Side-chain preferences of a nanobody against a bacterial ferredoxin domain

The surface that the nanobody covers on its target, a bacterial 2Fe-2S ferredoxin-type domain-containing protein, combines strands from both ends of the chain with a short helix and a polar loop. Every structure and binding effect described here is computed rather than measured.

The target sequence is MPNIIFIQPDKSEQHISVTSGTSVKDGAVDNSVVGIDANCGGSCACATCHIYIAPEWVGKIEGAEEEENDLLDSATNVQDNSRLSCQIVMTDAMDGLKVYVPVSA

The starting nanobody is QVQLVESGGGLVQAGGSLRLSCAASGRTALIFAVGWFRQAPGKEREFVAAIDWIWGDTYYADSVKGRFTISRDNAKNTVYLQMNSLKPEDTAVYYCAAASGMLYDDITPSDFAYWGQGTQVTVSS

Folding the sequences together gives this model.
């Protein structure tokens, strides 16, 4: 089971194991990760699942599709490493994926 | 992979102000934080200030707290260092640097993978 590492603004870490095929958003919601919400139910309809990919993982995962990029344009504090966590599906090759959780508004 | 270009250095009288800029380009998704270091002749490069690219947390050396302010403009991939109440002791070459990992309280040059060419700041008495 691949692991996801969520880094909070206070720099605390949450290490969460998920089955392959689980989205980063679902792993976060199922484990009560603060700052990642299920408001849009996993559809690519809002930016409440915004996260940042750790620099060492940029280029190791598939980039955002056009629809995701359109939604990210409306998100707050978008950076070059921003993604929507609902659009990132974990595979065994992604074990140890590190993401940063945005500051809650 | 990441290029950093400093600007805004110059000569100023003690008590004056300067604003340094650092423009980042290239693979900016690799940046976690941008900071400033300075080096006076015959001395080691020392930490001045940093700001992270993700959460906006700021870090200052004790010698500049209350006088210097670091900020960033996400739209321009640019970091600014506003230097107020300048002292002759602030005279140095100022280097912009970028880190690919999280910063903690003990910030050193080894935390930074990418460096600019430096800009001279001279504070006359």
């Amino acid at each position: 089971m691949p692991n996801i590492i969520f880094i909070q603004p206070d720099k605390s870490e949450q290490h969460i194991s998920v089955t392959s095929g689980t989205s980063v958003k679902d792993g976060a919601v199922d484990n009560s990760v603060v700052g990642i919400d299920a408001n849009c139910g996993g559809s690519c309809a809002c930016a409440t699942c915004h996260i940042y990919i750790a620099p060492e993982w940029v280029g190791k995962i598939e980039g955002a599709e056009e629809e995701e990029n359109d939604l990210l344009d409306s998100a707050t504090n978008v950076q070059d490493n921003s993604r929507l966590s609902c659009q990132i599906v974990m595979t065994d090759a992604m074990d140890g994926l590190k993401v940063y959780v945005p500051v809650s508004a | 992979q990441v290029q950093l270009v400093e600007s805004g250095g110059g000569l100023v009288q003690a008590g004056g102000s300067l604003r340094l800029s650092c423009a980042a380009s290239g693979r900016t998704a690799l940046i976690f934080a941008v900071g400033w270091f300075r080096q006076a002749p015959g001395k080691e490069r020392e930490f001045v200030a940093a700001i992270d690219w993700i959460w906006g947390d700021t870090y200052y050396a004790d010698s500049v707290k209350g006088r210097f302010t670091i900020s960033r403009d996400n739209a321009k991939n640019t970091v600014y260092l506003q230097m107020n109440s300048l002292k002759p002791e602030d005279t140095a070459v100022y280097y912009c640097a970028a880190a690919s990992g999280m910063l903690y309280d003990d910030i050193t040059p080894s935390d930074f993978a990418y460096w600019g060419q430096g800009t001279q700041v001279t504070v006359s008495s």

Residues are numbered sequentially along each chain, not by an antibody scheme. All substitutions are in the binder, and each mutant is made from, and compared with, the best design so far.

The first mutant, F32G, removes a CDR1 ring that rests against target Tyr100. Predicted affinity falls sharply, and the complex can no longer be modelled reliably. Glycine probably leaves a gap beside the tyrosine and loosens the loop.

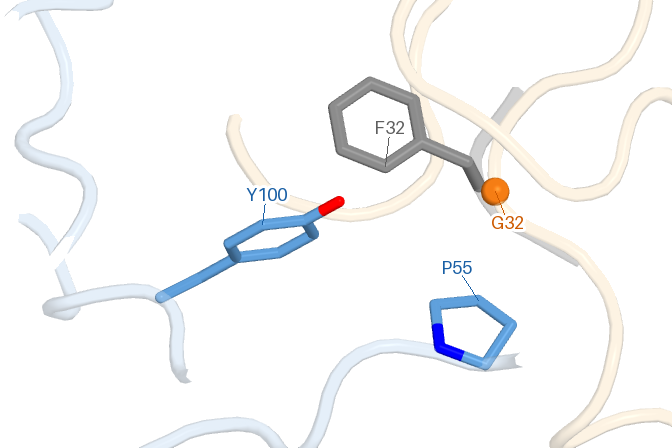
F32G near target Pro55 and Tyr100, with the old side chain gray, the new one orange and target residues blue. These views use one predicted model apiece and draw its polar contacts as dashes; the discussion ignores those that don't recur across predictions.

W55F alters a CDR2 tryptophan that lies against target Ile7, Gln8, Pro9, Lys11, Tyr100 and Val103 and hydrogen-bonds to the backbone of Val101. The mutant is a far poorer predicted binder, with no dependable placement. Phenylalanine is smaller and lacks the indole NH, so aromatic character alone seems insufficient.

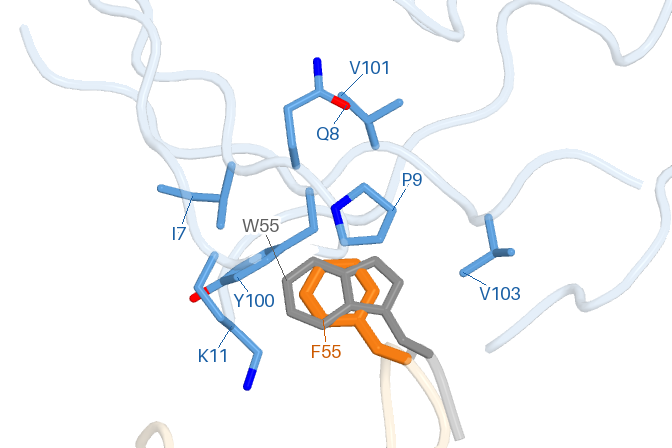
W55F among target Ile7, Pro9, Lys11, Tyr100, Val101 and Val103.

I54R replaces a CDR2 residue packed against target Tyr52 and Tyr100, while S100K, in CDR3, replaces one that grazes target Pro55 and Glu56. Together they are predicted to impair binding severely, leaving the binder's position uncertain. A long, charged arginine may fit badly against the tyrosines, although the lysine could also be responsible.

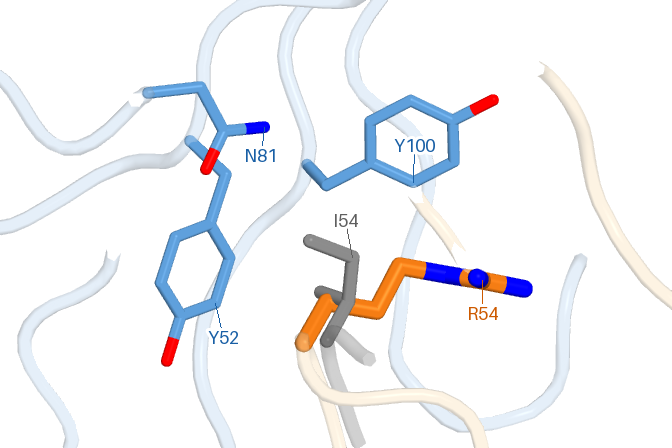
I54R near target Tyr52, Asn81 and Tyr100.

The next mutant combines W53P with I54V. Binder Trp53 packs against target Gln79 and hydrogen-bonds to it through both backbone and side chain, and Ile54 meets the two target tyrosines. Predicted affinity is essentially unchanged, so the starting design stays. Pro53 keeps only the packing, Val54 reaches only Tyr52, and binder Asp57 gains a salt bridge to target Lys11. Either the lost contacts matter little or the new bridge offsets them.

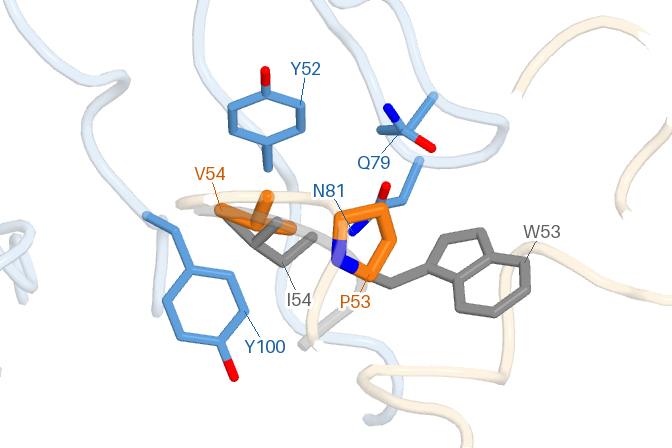
W53P and I54V near target Tyr52, Gln79, Asn81 and Tyr100.

L30W in CDR1 and Y104F in CDR3 change residues that only brush target Pro55 and Lys11, respectively. Predicted affinity falls. Both new side chains remain marginal, and binder Trp53 loses a hydrogen bond to target Gln79. The extra bulk at position 30 apparently buys no packing, but neither substitution can be singled out.

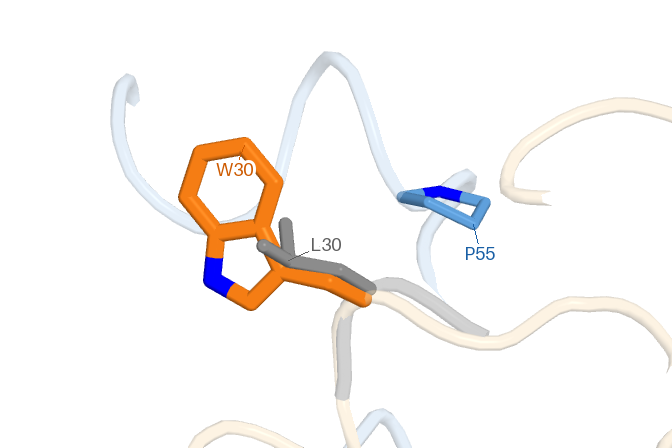
L30W beside target Pro55.

L30P changes the same leucine at the edge of target Pro55, and Y59H replaces a CDR2 tyrosine hydrogen-bonded to target Lys11. This is a much poorer predicted binder, for which no reliable arrangement emerges. Proline may distort CDR1, or the shorter histidine may fail to reach the lysine.

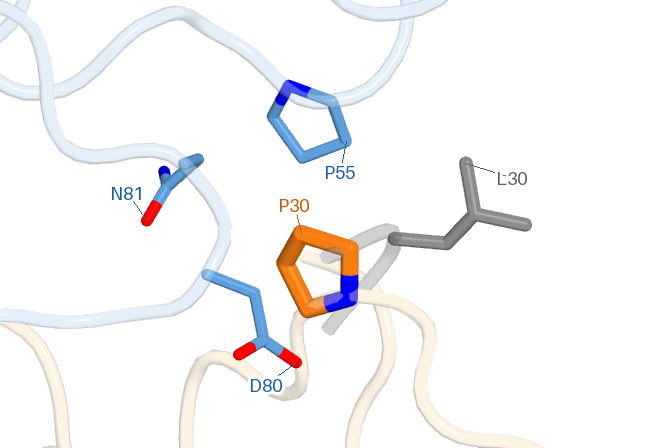
L30P near target Pro55, Asp80 and Asn81.

G56L adds a side chain at a CDR2 position with no stable target contact, and L103F replaces a CDR3 leucine whose backbone hydrogen-bonds to target Lys11. The pair is predicted to improve binding, and both substitutions are carried forward. Leu56 just skims target Asn77, and Phe103 makes no lasting contact. Binder Asp57 forms a salt bridge with target Lys11 and framework Arg72 bonds to target Gln79, while binder Trp53 and Tyr59 lose hydrogen bonds to Gln79 and Lys11. The benefit may therefore be indirect, arising from a shift in how the loops sit.

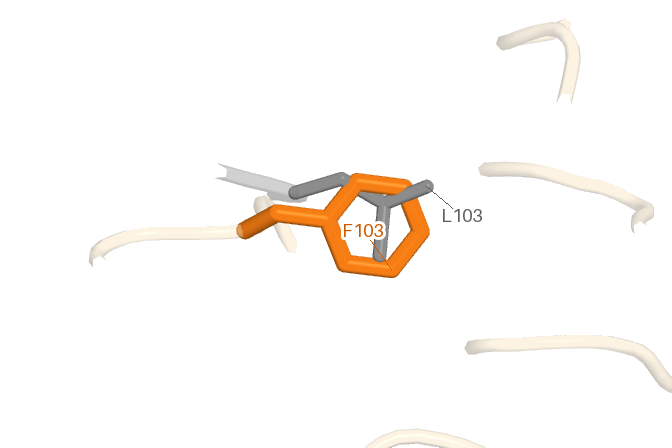
L103F, with no target residue close enough to be drawn.

W55S and L56T replace the tryptophan lying across the target's terminal strands and the new leucine near target Asn77. Predicted affinity drops steeply, and the model settles on no trustworthy complex. Given the result with phenylalanine, loss of the indole is probably explanation enough, though the threonine is not tested alone.

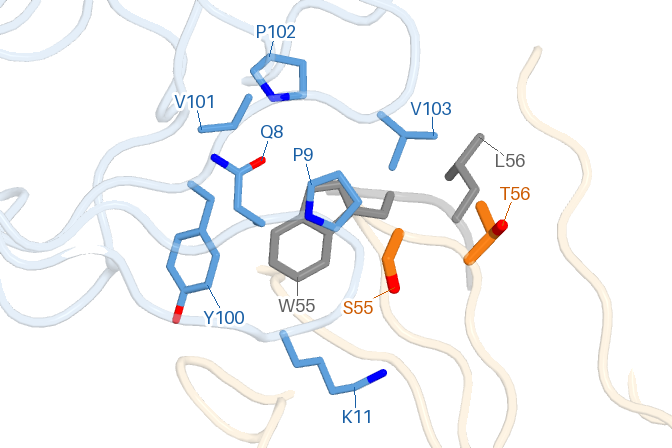
W55S and L56T near target Gln8, Pro9, Lys11 and Tyr100 through Val103.

F32M exchanges the ring on target Tyr100 for a flexible hydrophobic chain. Predicted binding stays about level, and the substitution is not kept. Met32 reaches target Pro55 as well as Tyr100, binder Leu30 also settles on Pro55, and binder Trp53 regains its packing and hydrogen bond with target Gln79. However, the Asp57 salt bridge disappears, and binder Met102 leaves target Ile7 and Lys11. The gains and losses seem to cancel.

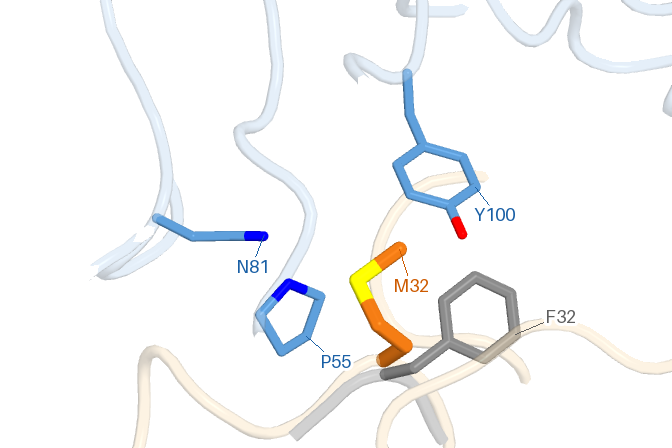
F32M near target Pro55, Asn81 and Tyr100.

W53L replaces a tryptophan that now only grazes target Asn77 and Gln79, and D105E lengthens a CDR3 residue with no persistent target contact. Predicted affinity rises, making this the best design so far. The backbone of Leu53 hydrogen-bonds to target Asn77, Glu105 still has no regular partner, and binder Arg72 gives up its bond to target Gln79. A smaller side chain may let CDR2 approach the polar loop, but the credit cannot be divided between the substitutions.

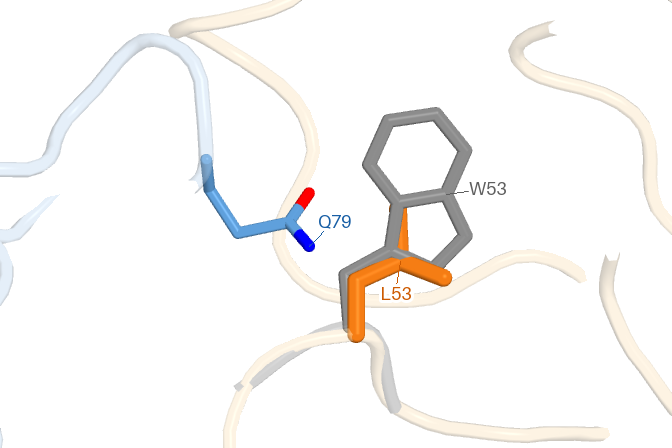
W53L beside target Gln79.

L30A shortens a leucine now packed against target Val58, and D57Y removes the CDR2 aspartate paired with target Lys11. The result is a poorer predicted binder. Ala30 makes only glancing contact with target Pro55, whereas Tyr57 packs on target Pro9 and bonds to its backbone. Binder Leu53 gains a hydrogen bond to target Gln79, and binder Tyr59 and Phe103 to Lys11, but Trp55 loses its packing against that lysine. The new contacts apparently do not repay the lost packing and charge pair.

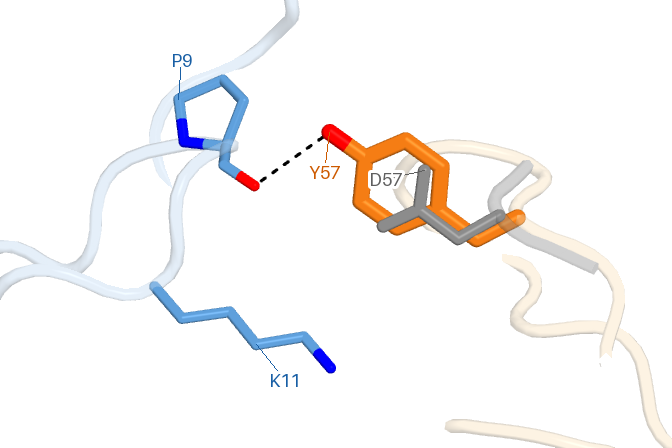
D57Y near target Pro9 and Lys11.

A29Y enlarges a CDR1 alanine nestled against target Val58, Asp80 and Asn81, while L53S changes the residue whose backbone binds target Asn77. These substitutions are predicted to impair binding greatly. Tyr29 retains only Val58, the backbone of Ser53 switches to target Gln79, and binder Ile54 and Arg72 lose their bonds to Asn77. The tyrosine may be too large for its niche, displacing the binder along the polar loop, though the serine may contribute.

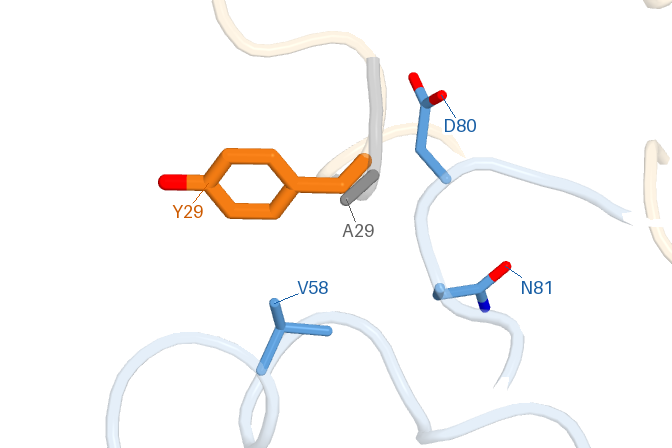
A29Y near target Val58, Asp80 and Asn81.

A29S adds a hydroxyl to the alanine in that niche, and A33S does the same to a CDR1 alanine with no consistent target contact. Predicted affinity falls a long way, and no binding mode is well defined. Burying a hydroxyl at position 29 could be costly, or Ser33 could disturb the nanobody itself.

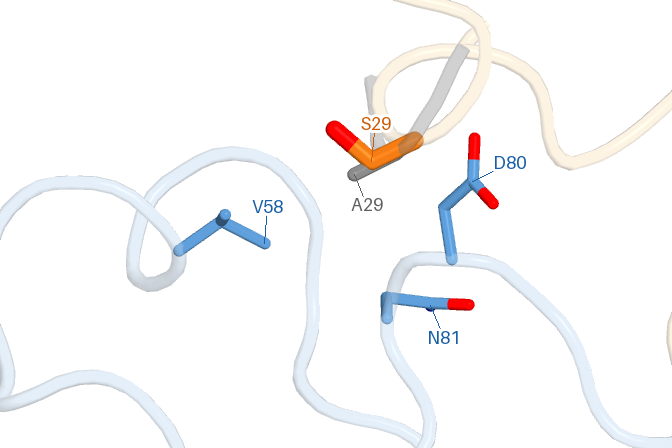
A29S near target Val58, Asp80 and Asn81.

F32M is now tried in the design carrying Leu53 and Glu105, where Phe32 still rests on target Tyr100. This mutant is a better predicted binder and is carried forward. As before, Met32 spans target Pro55 and Tyr100, at the cost of the Asp57 salt bridge and the Met102 contacts with target Ile7 and Lys11. This time, however, binder Tyr59 and the Phe103 backbone bond to Lys11, and binder Ser100 packs on Pro55. Finding new partners for the lysine may be what turns a neutral substitution into a useful one.

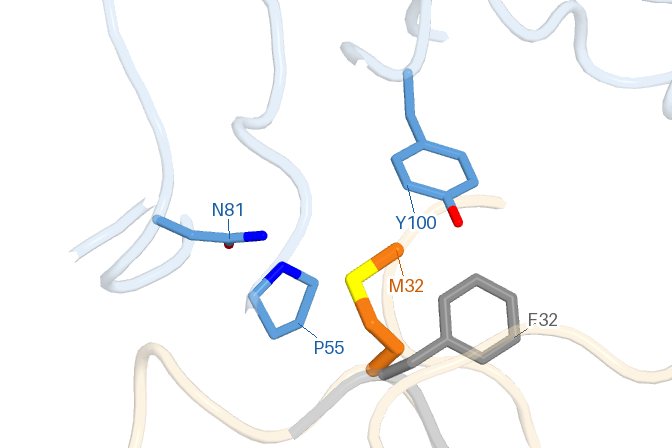
F32M near target Pro55, Asn81 and Tyr100.

I54N replaces the isoleucine that packs on target Tyr52 and Tyr100 and bonds through its backbone to Asn77. It comes with F103S, at a residue whose backbone binds target Lys11. The mutant is a far poorer predicted binder. Asn54 keeps its contacts with Tyr52 and Asn77 and adds hydrogen bonds to target Tyr52 and Asn81, but leaves Tyr100. Ser103 has no stable contact, and binder Tyr59 also releases Lys11, although the Asp57 bridge returns. Binder Leu53 and Arg72 shift from target Asn77 to Gln79. Polar bonds seem a poor replacement for hydrophobic packing at position 54, with the serine's share unknown.

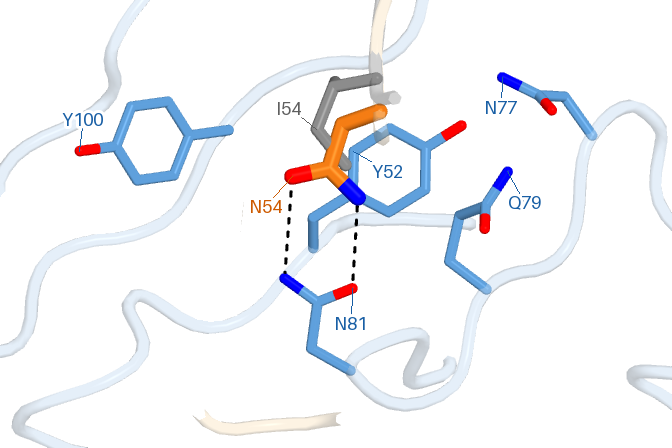
I54N near target Tyr52, Asn77, Gln79, Asn81 and Tyr100.

L53D and Y104D put aspartates in place of the leucine whose backbone binds target Asn77 and a tyrosine now packed against target Lys11. Predicted affinity falls. The Asp53 backbone bonds to both Asn77 and Gln79, and binder Arg72 moves from the former to the latter. Asp104 forms no lasting contact with the lysine despite its opposite charge, so lost ring packing is one plausible cause.

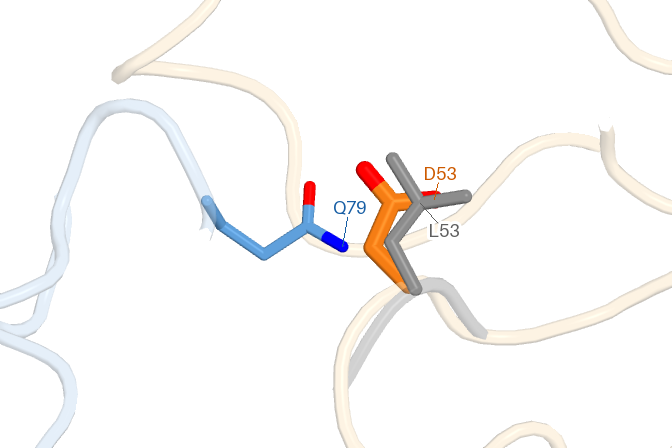
L53D beside target Gln79.

The best design overall carries F32M, W53L, G56L, L103F and D105E. It is a far better predicted binder than the starting nanobody, and its interface is modelled with confidence.

Its sequence is QVQLVESGGGLVQAGGSLRLSCAASGRTALIMAVGWFRQAPGKEREFVAAIDLIWLDTYYADSVKGRFTISRDNAKNTVYLQMNSLKPEDTAVYYCAAASGMFYEDITPSDFAYWGQGTQVTVSS

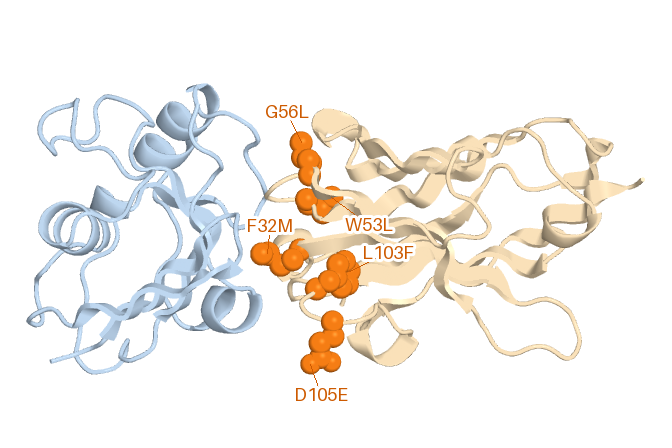
The final complex, with the target pale blue, the binder pale orange and side chains that differ from the start as orange spheres.

The predictions favor a hydrophobic core around target Tyr100. Binder position 55 calls for tryptophan, which covers the terminal strands and bonds to the backbone of target Val101. Position 32 needs a sizeable hydrophobic side chain, with methionine matching or surpassing phenylalanine depending on its background. Evidence from paired substitutions favors isoleucine or valine at 54, alanine at 29 against target Val58, Asp80 and Asn81, and leucine at 30 and 53.

Around this core, the favored design meets the target's Asn77 to Asp80 loop with hydrogen bonds from Thr28, the backbone of residues 53 and 54, and framework Arg72 and Asn74. It holds target Lys11 with Tyr59, Tyr104 and the Phe103 backbone, without needing a salt bridge. The predictions argue against glycine at 32 and smaller side chains at 55 and, less conclusively, against bulk or polarity at 29 and polar or charged residues at 53 and 54. Extra hydrogen bonds do not appear to make up for lost packing on this surface.